Scientist: What is the target?

Colleague: A DUF861 domain-containing protein from Aeromicrobium yanjiei, possibly just one domain of it. The site is mostly strands and loops, mixing aromatic and charged side chains.

Scientist: The target sequence is MWERGGAVMVETLSLSLNENVEWTGGDPVPAERVIDGEPLFSTIRTVEQGAVTAGFWRCTPGRFQASRTGSDEVFTVIRGAGRVIADGSDAVQLAPGVVVVIRSGWSGVWEIDETIEKAFIITASS
The starting nanobody, numbered sequentially like the target, is QVQLQESGGGLVQPGGSLRLSCAASGLTDSTKYMGWFRQAPGKEREFVAMISWKSGSTDYADSVKGRFTISRDNGKNTVYLQMDSLKPEDTAVYYCAASNDLFPGRLAVVEVHSWGQGTQVTVSS

The two are predicted to dock like this:
Amino acid sequence: MWERGGAVMVETLSLSLNENVEWTGGDPVPAERVIDGEPLFSTIRTVEQGAVTAGFWRCTPGRFQASRTGSDEVFTVIRGAGRVIADGSDAVQLAPGVVVVIRSGWSGVWEIDETIEKAFIITASS
Amino acid sequence: QVQLQESGGGLVQPGGSLRLSCAASGLTDSTKYMGWFRQAPGKEREFVAMISWKSGSTDYADSVKGRFTISRDNGKNTVYLQMDSLKPEDTAVYYCAASNDLFPGRLAVVEVHSWGQGTQVTVSS
């Protein structure tokens, strides 16, 4: 492997979801957050560079509380079904192909009907 | 203001063990997760382990699962990382981290709001 001509390199990082990836067992959503069910989550792989983190996340059915206080998240649903419901707001439905933006200050509930897989990007709030 | 201080780093032979401690002050009800990250020379800081502060639920990077154990002592506001079966690739500065974000997922660097100063772990024969 050879570097280009001694110039300062900015790496391109990549991550792919592979159906043959061996999932680690799911971890339980912390009990104090759970409203219903026994949801288990996994984070398959992540890449991190500077103020940006990207990765894949999976969670089995259930309902749980969530909030975000110092970062913004953009995610695309790859598989599954459910919704996110910001406090005091109407539900946003989750289905393959849906893109969701959750900004710092968001507080609400996730409701997962069918195991969700999502691709996400998280950045520091601006 | 949350302040974190790591201790317990050092030099150890491959296959050995170390226990890291992170003493926290200024924790509030908004603190949701604590965890450990590490940074080897020339590399980005990477996730190692995390624990939900109230429930004690844990998550680990694949590279350390089965070898490292995160735990907590809420009475002392302290988080521990027991590191067993250490390998040369575990050599890094280890950082304690705290986050106010409420989401069941692996803690990302950008979700950490307080960092410790770091403690060096060196695994070498």
């Amino acid at each position: 492997m050879w570097e280009r001509g001694g110039a300062v390199m900015v790496e391109t990082l990549s991550l792919s979801l592979n159906e043959n990836v061996e999932w680690t067992g799911g971890d339980p959503v912390p009990a104090e957050r759970v409203i219903d069910g026994e949801p288990l989550f996994s984070t398959i792989r992540t890449v991190e560079q500077g103020a940006v983190t990207a990765g894949f996340w999976r969670c089995t059915p259930g309902r749980f509380q969530a909030s975000r206080t110092g970062s913004d998240e953009v995610f695309t649903v790859i598989r599954g079904a459910g919704r996110v419901i910001a406090d005091g707001s109407d539900a946003v439905q989750l289905a393959p192909g849906v893109v969701v933006v959750i900004r710092s200050g968001w507080s609400g509930v996730w409701e997962i009907d069918e195991t969700i897989e999502k691709a996400f990007i998280i950045t520091a709030s601006s | 203001q949350v302040q974190l201080q790591e201790s317990g780093g050092g030099l150890v032979q491959p296959g050995g063990s170390l226990r890291l401690s992170c003493a926290a002050s200024g924790l509030t009800d908004s603190t949701k997760y604590m965890g450990w990250f590490r940074q080897a020379p020339g590399k980005e800081r990477e996730f190692v382990a995390m624990i939900s502060w109230k429930s004690g639920s844990t998550d680990y990077a694949d590279s350390v699962k089965g070898r490292f154990t995160i735990s907590r002592d809420n009475g002392k506001n302290t988080v521990y990382l027991q590191m067993d079966s250490l390998k040369p690739e575990d050599t890094a500065v280890y950082y304690c981290a705290a986050s106010n974000d409420l989401f069941p997922g692996r803690l990302a660097v950008v979700e950490v709001h307080s960092w410790g100063q770091g403690t060096q772990v060196t695994v070498s024969s």

Colleague: It binds in the model mainly through its CDR3 loop, with help from CDR2. All structures and binding outcomes here are computed estimates, and none has been measured.

Scientist: What about p.Asp101Ala, p.Phe103Tyr and p.Leu107Ile in CDR3? Asp101 forms a salt bridge with target Arg68 and hydrogen-bonds to Thr69. Phe103 rests against target Trp57, Trp110 and Lys118, while Leu107 grazes Glu48.

Colleague: This mutant is predicted to be damaging relative to the starting design, our reference. It has no reliable pose, so lost polar contacts at binder position 101 are only a possible cause.

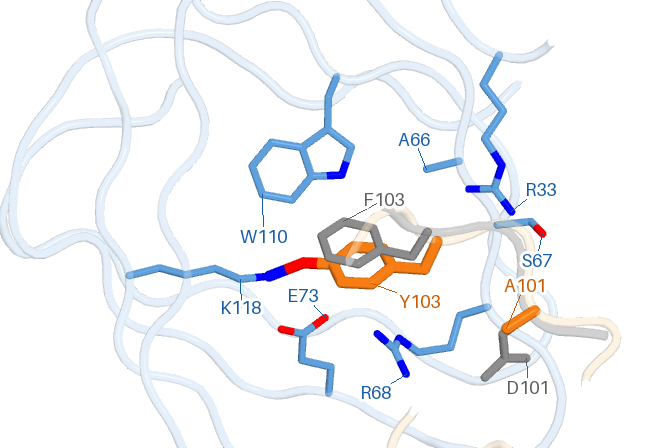
The p.Phe103Tyr and p.Asp101Ala edits near target Arg68 and Trp110, with old side chains gray, new ones orange and target residues blue. Dashes in these pictures mark polar contacts in a single prediction; the text goes by what most predictions agree on, which may be fewer bonds.

Scientist: And p.Lys54Arg, p.Pro104Glu and p.Arg106Pro? Lys54, in CDR2, touches target Glu32. Pro104 lies against target Val29, Phe41 and Phe64, its backbone bonded to Trp57, and Arg106 contacts Thr43.

Colleague: They come out far behind in the prediction, with no dependable placement. Moving proline changes where a loop can bend, which may disrupt CDR3, but the edits cannot be separated.

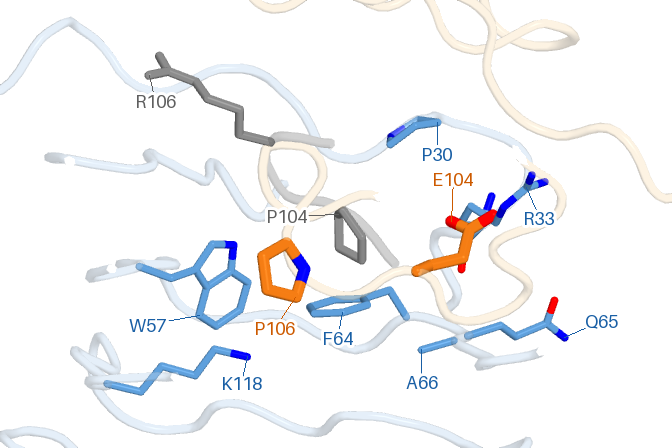
The p.Pro104Glu and p.Arg106Pro edits, laid onto the reference pose near target Trp57 and Phe64.

Scientist: What of p.Asn100His, p.Leu102Ile and p.Pro104Ser? Asn100 brushes target Thr69. Leu102 meets target Arg33, Ala66 and Ser67, bonding backbone to backbone with Ser67, and Pro104 sits by Phe41 and Phe64.

Colleague: The set is computed to be unfavorable, and its pose is uncertain. Isoleucine branches near the backbone and serine lacks proline's rigidity, so the loop's shape may suffer.

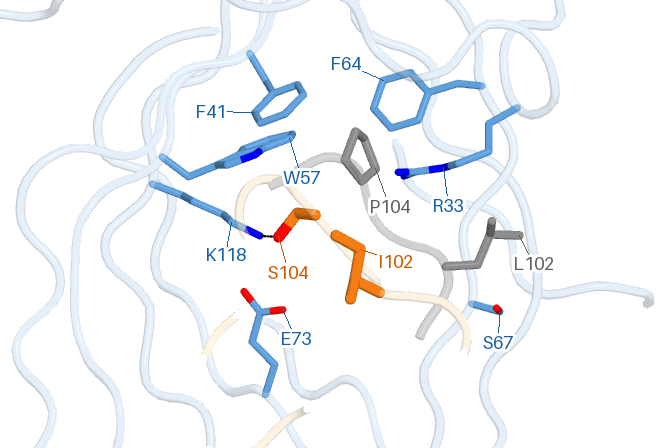
The p.Pro104Ser and p.Leu102Ile edits near target Arg33, Phe64 and Ser67.

Scientist: Take p.Asn100Asp, p.Leu102Gly and p.Ala108Ser. Asn100 and Leu102 have those same contacts, and Ala108 touches target Thr53.

Colleague: This mutant comes out far ahead in the prediction and becomes the reference. Asp100 settles against target Thr69, Gly102 bonds through its backbone to Arg33 and Ser67, and Ser108 also reaches Arg45. Binder Phe103 gains a backbone bond to target Ser67, suggesting a better-seated loop, though no single edit can take the credit.

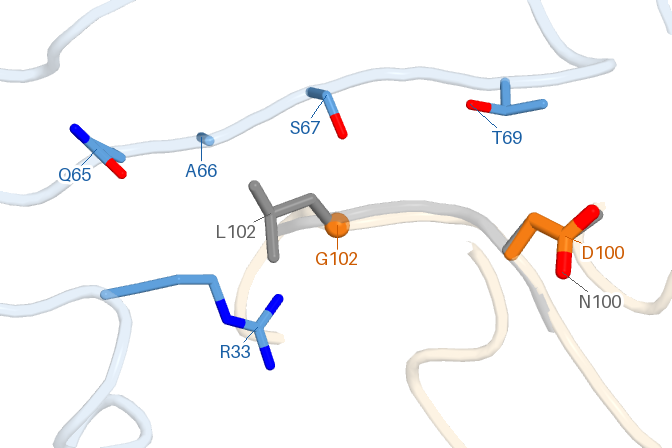
The p.Leu102Gly and p.Asn100Asp edits beside target Arg33, Ser67 and Thr69.

Scientist: How about p.Arg106Pro with p.Ser108Ala? Arg106 makes backbone hydrogen bonds with target Thr43 and Arg45, and Ser108 touches Arg45 and Thr53.

Colleague: The pair is predicted to be very damaging. The binder shifts, Pro106 keeps no stable contact, Ala108 only skims target Arg45, and Asp101 loses its bond to the Thr69 backbone. Proline's restricted backbone may misdirect the loop.

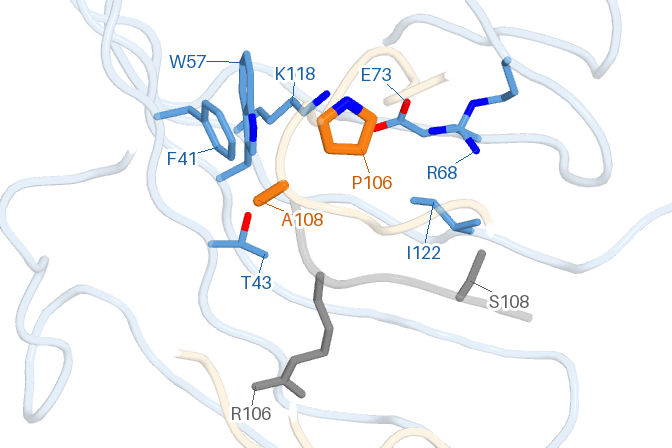
The p.Arg106Pro and p.Ser108Ala edits near target Phe41 and Thr43, with the old binder laid onto the new pose.

Scientist: And p.Asp101Thr with p.His113Asn? Asp101 pairs with target Arg68, and both old residues hydrogen-bond to the backbone of Thr69.

Colleague: That is computed to be favorable, and both edits carry forward. Thr101 lies against target Arg68, and both new residues keep the Thr69 bonds. The salt bridge goes, so fit may matter more than charge here.

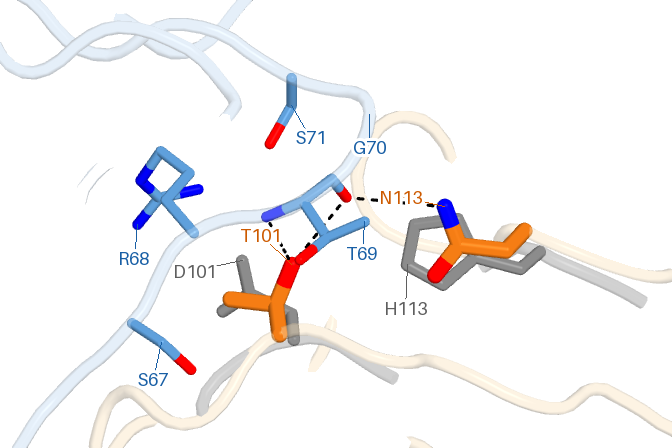
The p.Asp101Thr and p.His113Asn edits around target Arg68 and Thr69.

Scientist: What happens with p.Gly102Leu, p.Phe103Pro and p.Pro104Glu? Gly102 bonds to target Ser67, Phe103 covers Trp57, Trp110 and Lys118, and Pro104 touches Val29, Phe41 and Phe64.

Colleague: They are predicted to be advantageous, giving a new reference. Leu102 nestles against target Arg33, Ala66 and Ser67, and Pro103 bonds through its backbone to Arg33. Glu104 takes over phenylalanine's place by the tryptophans and forms salt bridges with target Arg68 and Lys118, which may outweigh repulsion from nearby Glu73. Binder Lys65 and Arg106 also pair with target Asp27. Glu104 appeared earlier in an unfavorable mutant, so its value probably depends on its neighbors.

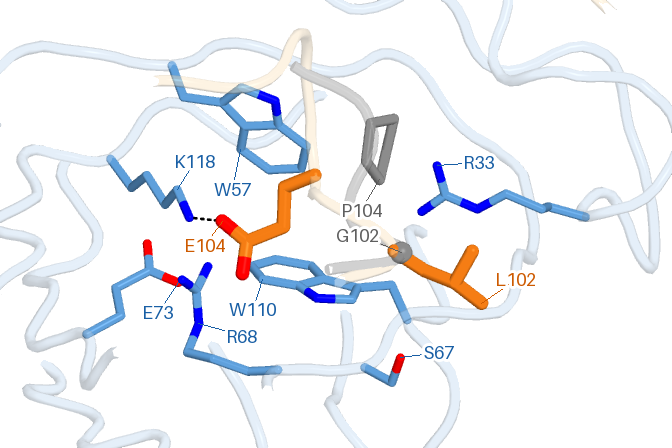
The p.Pro104Glu and p.Gly102Leu edits among target Arg33, Trp57, Arg68 and Lys118.

Scientist: Consider p.Leu102Ser and p.Glu111His. Leu102 has the contacts you just described, while Glu111 pairs with target Arg68 and touches Ile122.

Colleague: The prediction puts this mutant far behind, without a trustworthy pose. Glycine has served at binder position 102, albeit in a different loop, so I suspect the lost negative charge at 111.

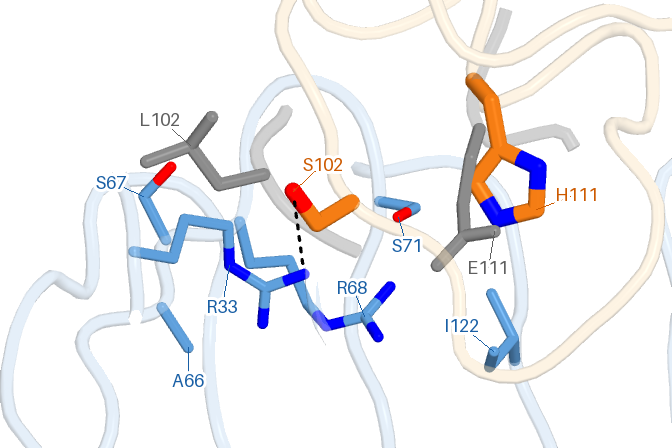
The p.Leu102Ser and p.Glu111His edits near target Ser67, Arg68 and Ile122.

Scientist: What about p.Thr101Asp with p.Arg106Pro? Thr101 contacts target Arg68 and Thr69. Arg106 pairs with target Asp27, touches Phe41 and makes a backbone bond with Arg45.

Colleague: They are computed to be strongly unfavorable. Asp101 regains the salt bridge and adds bonds to target Gly70 and Ser71, but binder Asn113 lets go of Thr69, and Pro106 cannot pair with Asp27. Those losses may outweigh the additions.

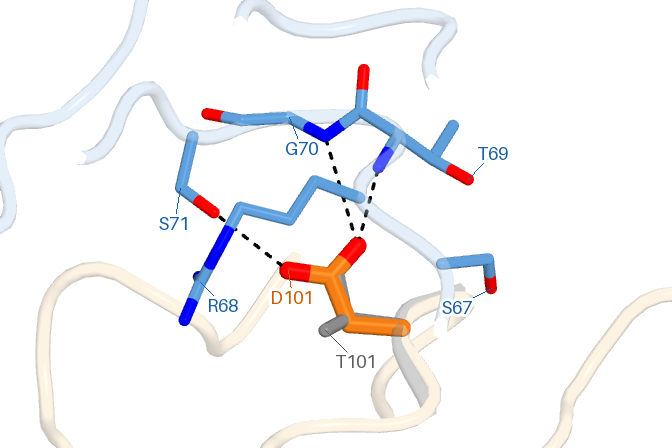
The p.Thr101Asp edit beside target Arg68, Thr69, Gly70 and Ser71.

Scientist: Suppose p.Thr101Asp comes with p.Asp100Asn and p.Ser108Ala. Thr101 sits by target Arg68 and Thr69, Asp100 by Thr69, and Ser108 by Thr53.

Colleague: That mutant lands far behind in the prediction. Asn100 and Asp101 both bond to target Thr69, and Ala108 still touches Thr53. Binder Asn113 again loses its bond, hinting that aspartate at 101 rearranges this corner.

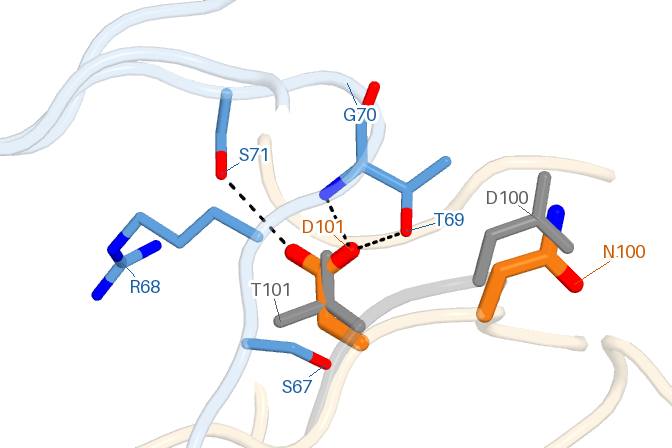
The p.Thr101Asp and p.Asp100Asn edits along target Ser67 to Ser71.

Scientist: And p.Lys32Ser, p.Ser52Ala and p.Leu107Met? Lys32 in CDR1 grazes target Ser67, Ser52 in CDR2 hydrogen-bonds to Glu32, and Leu107 brushes Arg45.

Colleague: These are predicted to be tolerated, with about no change, so the reference stays. Ser32 and Met107 make no lasting contact, and Ala52 loses the bond to target Glu32. The old contacts probably contribute little.

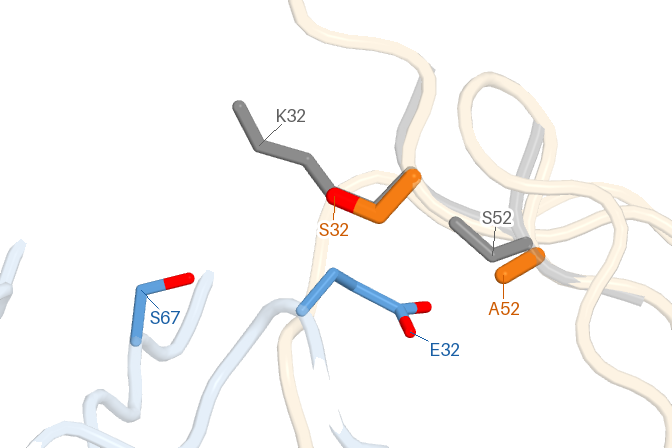
The p.Ser52Ala and p.Lys32Ser edits near target Glu32 and Ser67.

Scientist: How do p.Asp100Gln, p.Ser108Tyr and p.Val109Tyr fare? Asp100 touches target Thr69, Ser108 touches Thr53, and Val109 just reaches Glu48.

Colleague: They are predicted to be severely damaging. Gln100 stays by target Thr69 and Tyr109 makes little contact, while Tyr108 spreads across Thr46, Thr53, Phe120 and Ile122. The binder moves, and its Tyr33, Ser55 and Lys65 lose contacts. The bulky rings may be displacing it.

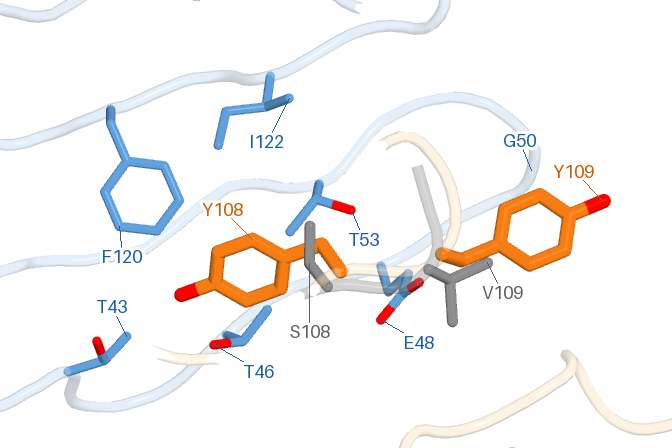
The p.Ser108Tyr and p.Val109Tyr edits near target Glu48, Thr53, Phe120 and Ile122.

Scientist: What about p.Ser52Met with p.Ser108Val? Ser52 bonds to target Glu32, and Ser108 rests on Thr53.

Colleague: This pair comes out ahead in the prediction and becomes the reference. Met52 lies along target Pro30, Glu32 and Arg33, and Val108 stays on Thr53, though binder Arg106 loses its bond to Arg45. Added nonpolar packing plausibly helps, since even charged side chains offer carbon stems to lean on.

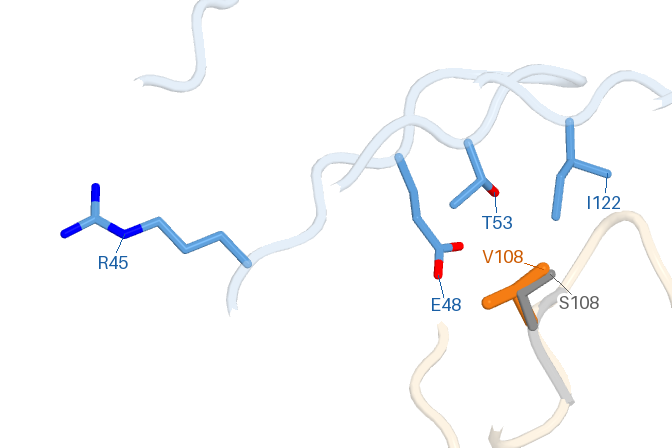
The p.Ser108Val edit near target Arg45, Thr53 and Ile122.

Scientist: And p.Thr101Asp with p.Glu104Pro? Thr101 contacts target Arg68 and Thr69, while Glu104 lies against Trp57 and Trp110 and pairs with Arg68 and Lys118.

Colleague: The combination is computed to be highly unfavorable. Pro104 keeps the tryptophan contacts and adds target Phe64, but cannot form salt bridges. Asp101 pairs with Arg68, yet binder Leu102 loosens from Ser67 and Asn113 from Thr69. An acid at 101 apparently cannot replace the one at 104.

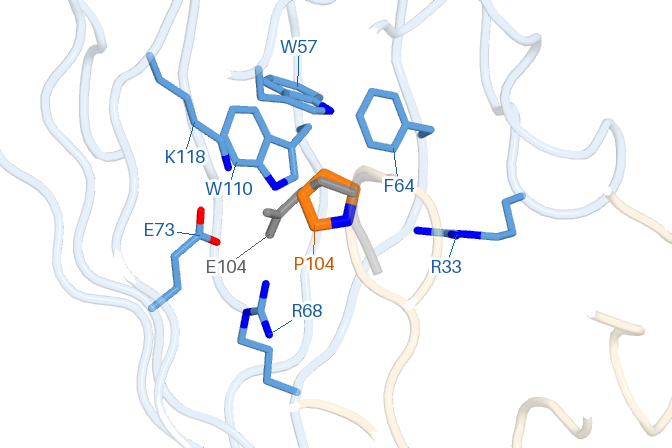
The p.Glu104Pro edit among target Trp57, Arg68, Trp110 and Lys118.

Scientist: Take p.Asp100Asn, p.Thr101Asp and p.Val108Ala. The old residues touch target Thr69, Arg68 with Thr69, and Thr53, respectively.

Colleague: This mutant trails far behind in the prediction. Asn100 bonds to target Thr69, Asp101 engages Arg68 through Ser71, and Ala108 remains on Thr53. Once more binder Asn113 loses its bond, which may matter, as may alanine's smaller surface.

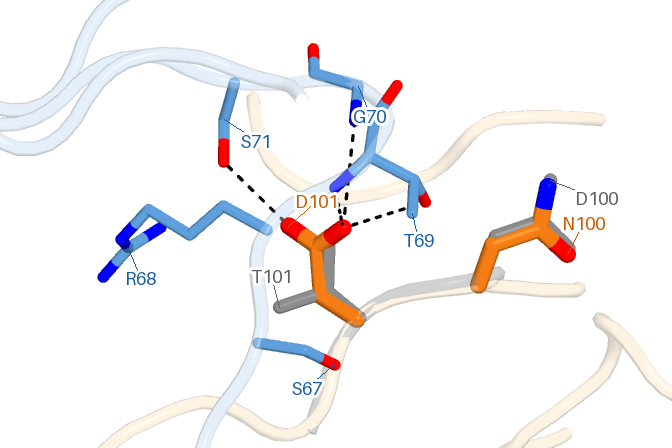
The p.Thr101Asp and p.Asp100Asn edits around target Arg68, Thr69 and Ser71.

Scientist: What of p.Asp100Asn with p.Glu104Ala? Asp100 touches target Thr69, and Glu104 contacts both tryptophans, Arg68 and Lys118.

Colleague: They are predicted to be damaging. Asn100 still touches target Thr69, but Ala104 keeps only Trp57. Losing the salt bridges and the Trp110 contact is the likelier cause.

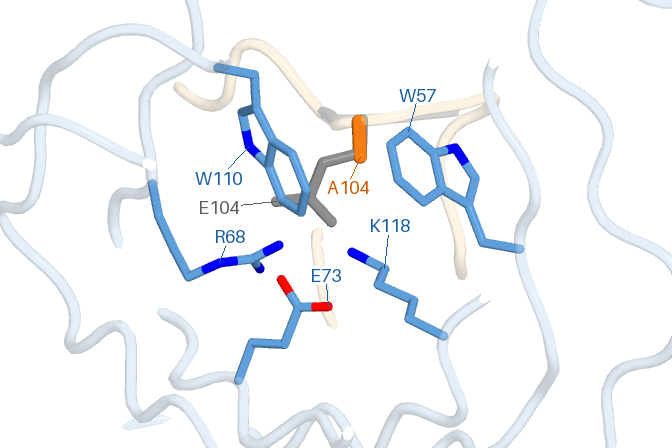
The p.Glu104Ala edit near target Trp57, Arg68, Trp110 and Lys118.

Scientist: And p.Thr101Leu with p.Glu111Leu? Thr101 touches target Arg68 and bonds to Thr69, and Glu111 pairs with Arg68 beside Ile122.

Colleague: The pair is computed to be very unfavorable, and no convincing pose emerges. Leucine side chains offer neither hydrogen bonds nor charge, which probably suits this polar patch poorly.

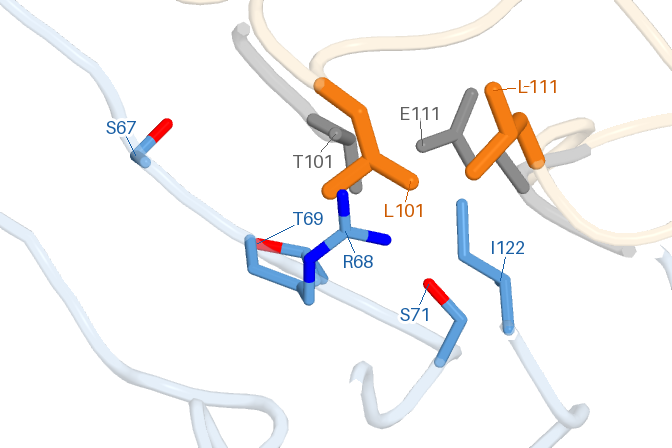
The p.Thr101Leu and p.Glu111Leu edits near target Arg68, Thr69 and Ile122.

Scientist: Which design is best overall?

Colleague: The reference carrying p.Ser52Met, p.Asn100Asp, p.Asp101Thr, p.Phe103Pro, p.Pro104Glu, p.Ala108Val and p.His113Asn. It comes out far ahead of the start in the prediction, with a confidently modelled interface.
Its sequence is QVQLQESGGGLVQPGGSLRLSCAASGLTDSTKYMGWFRQAPGKEREFVAMIMWKSGSTDYADSVKGRFTISRDNGKNTVYLQMDSLKPEDTAVYYCAASDTLPEGRLVVVEVNSWGQGTQVTVSS

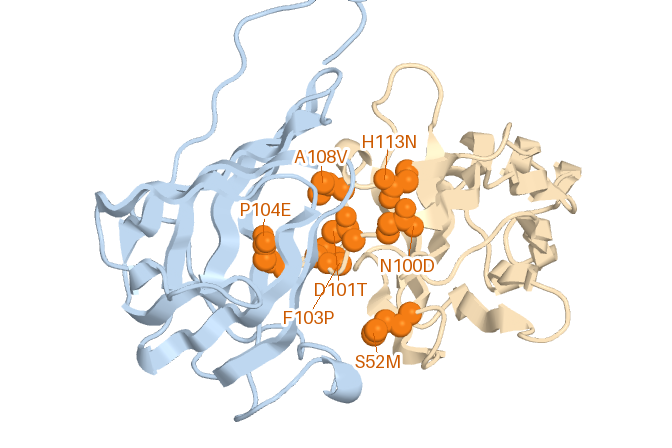
The final complex, with the target pale blue, the binder pale orange and side chains that differ from the start as orange spheres.

Scientist: So what does this target want from a binder?

Colleague: The predictions favor a CDR3 with well-placed acids: Glu104, following Pro103, to reach target Arg68 and Lys118 beside the tryptophans, and Glu111 to share Arg68. Around target Thr69 they favor compact polar side chains, namely Asp100, Thr101 and Asn113. Binder Leu102 holds target Ser67 through its backbone, and Arg106 pairs with Asp27. Moderate nonpolar side chains complete the fit, with Met52 by target Pro30, Val108 on Thr53 and Val110 against Ile122.

They disfavor proline at binder position 106, tyrosines at 108 and 109, removing the acid at 104 or 111, and restoring aspartate at 101, despite its extra hydrogen bonds. Every edit came with others, so these preferences are inferred from combinations.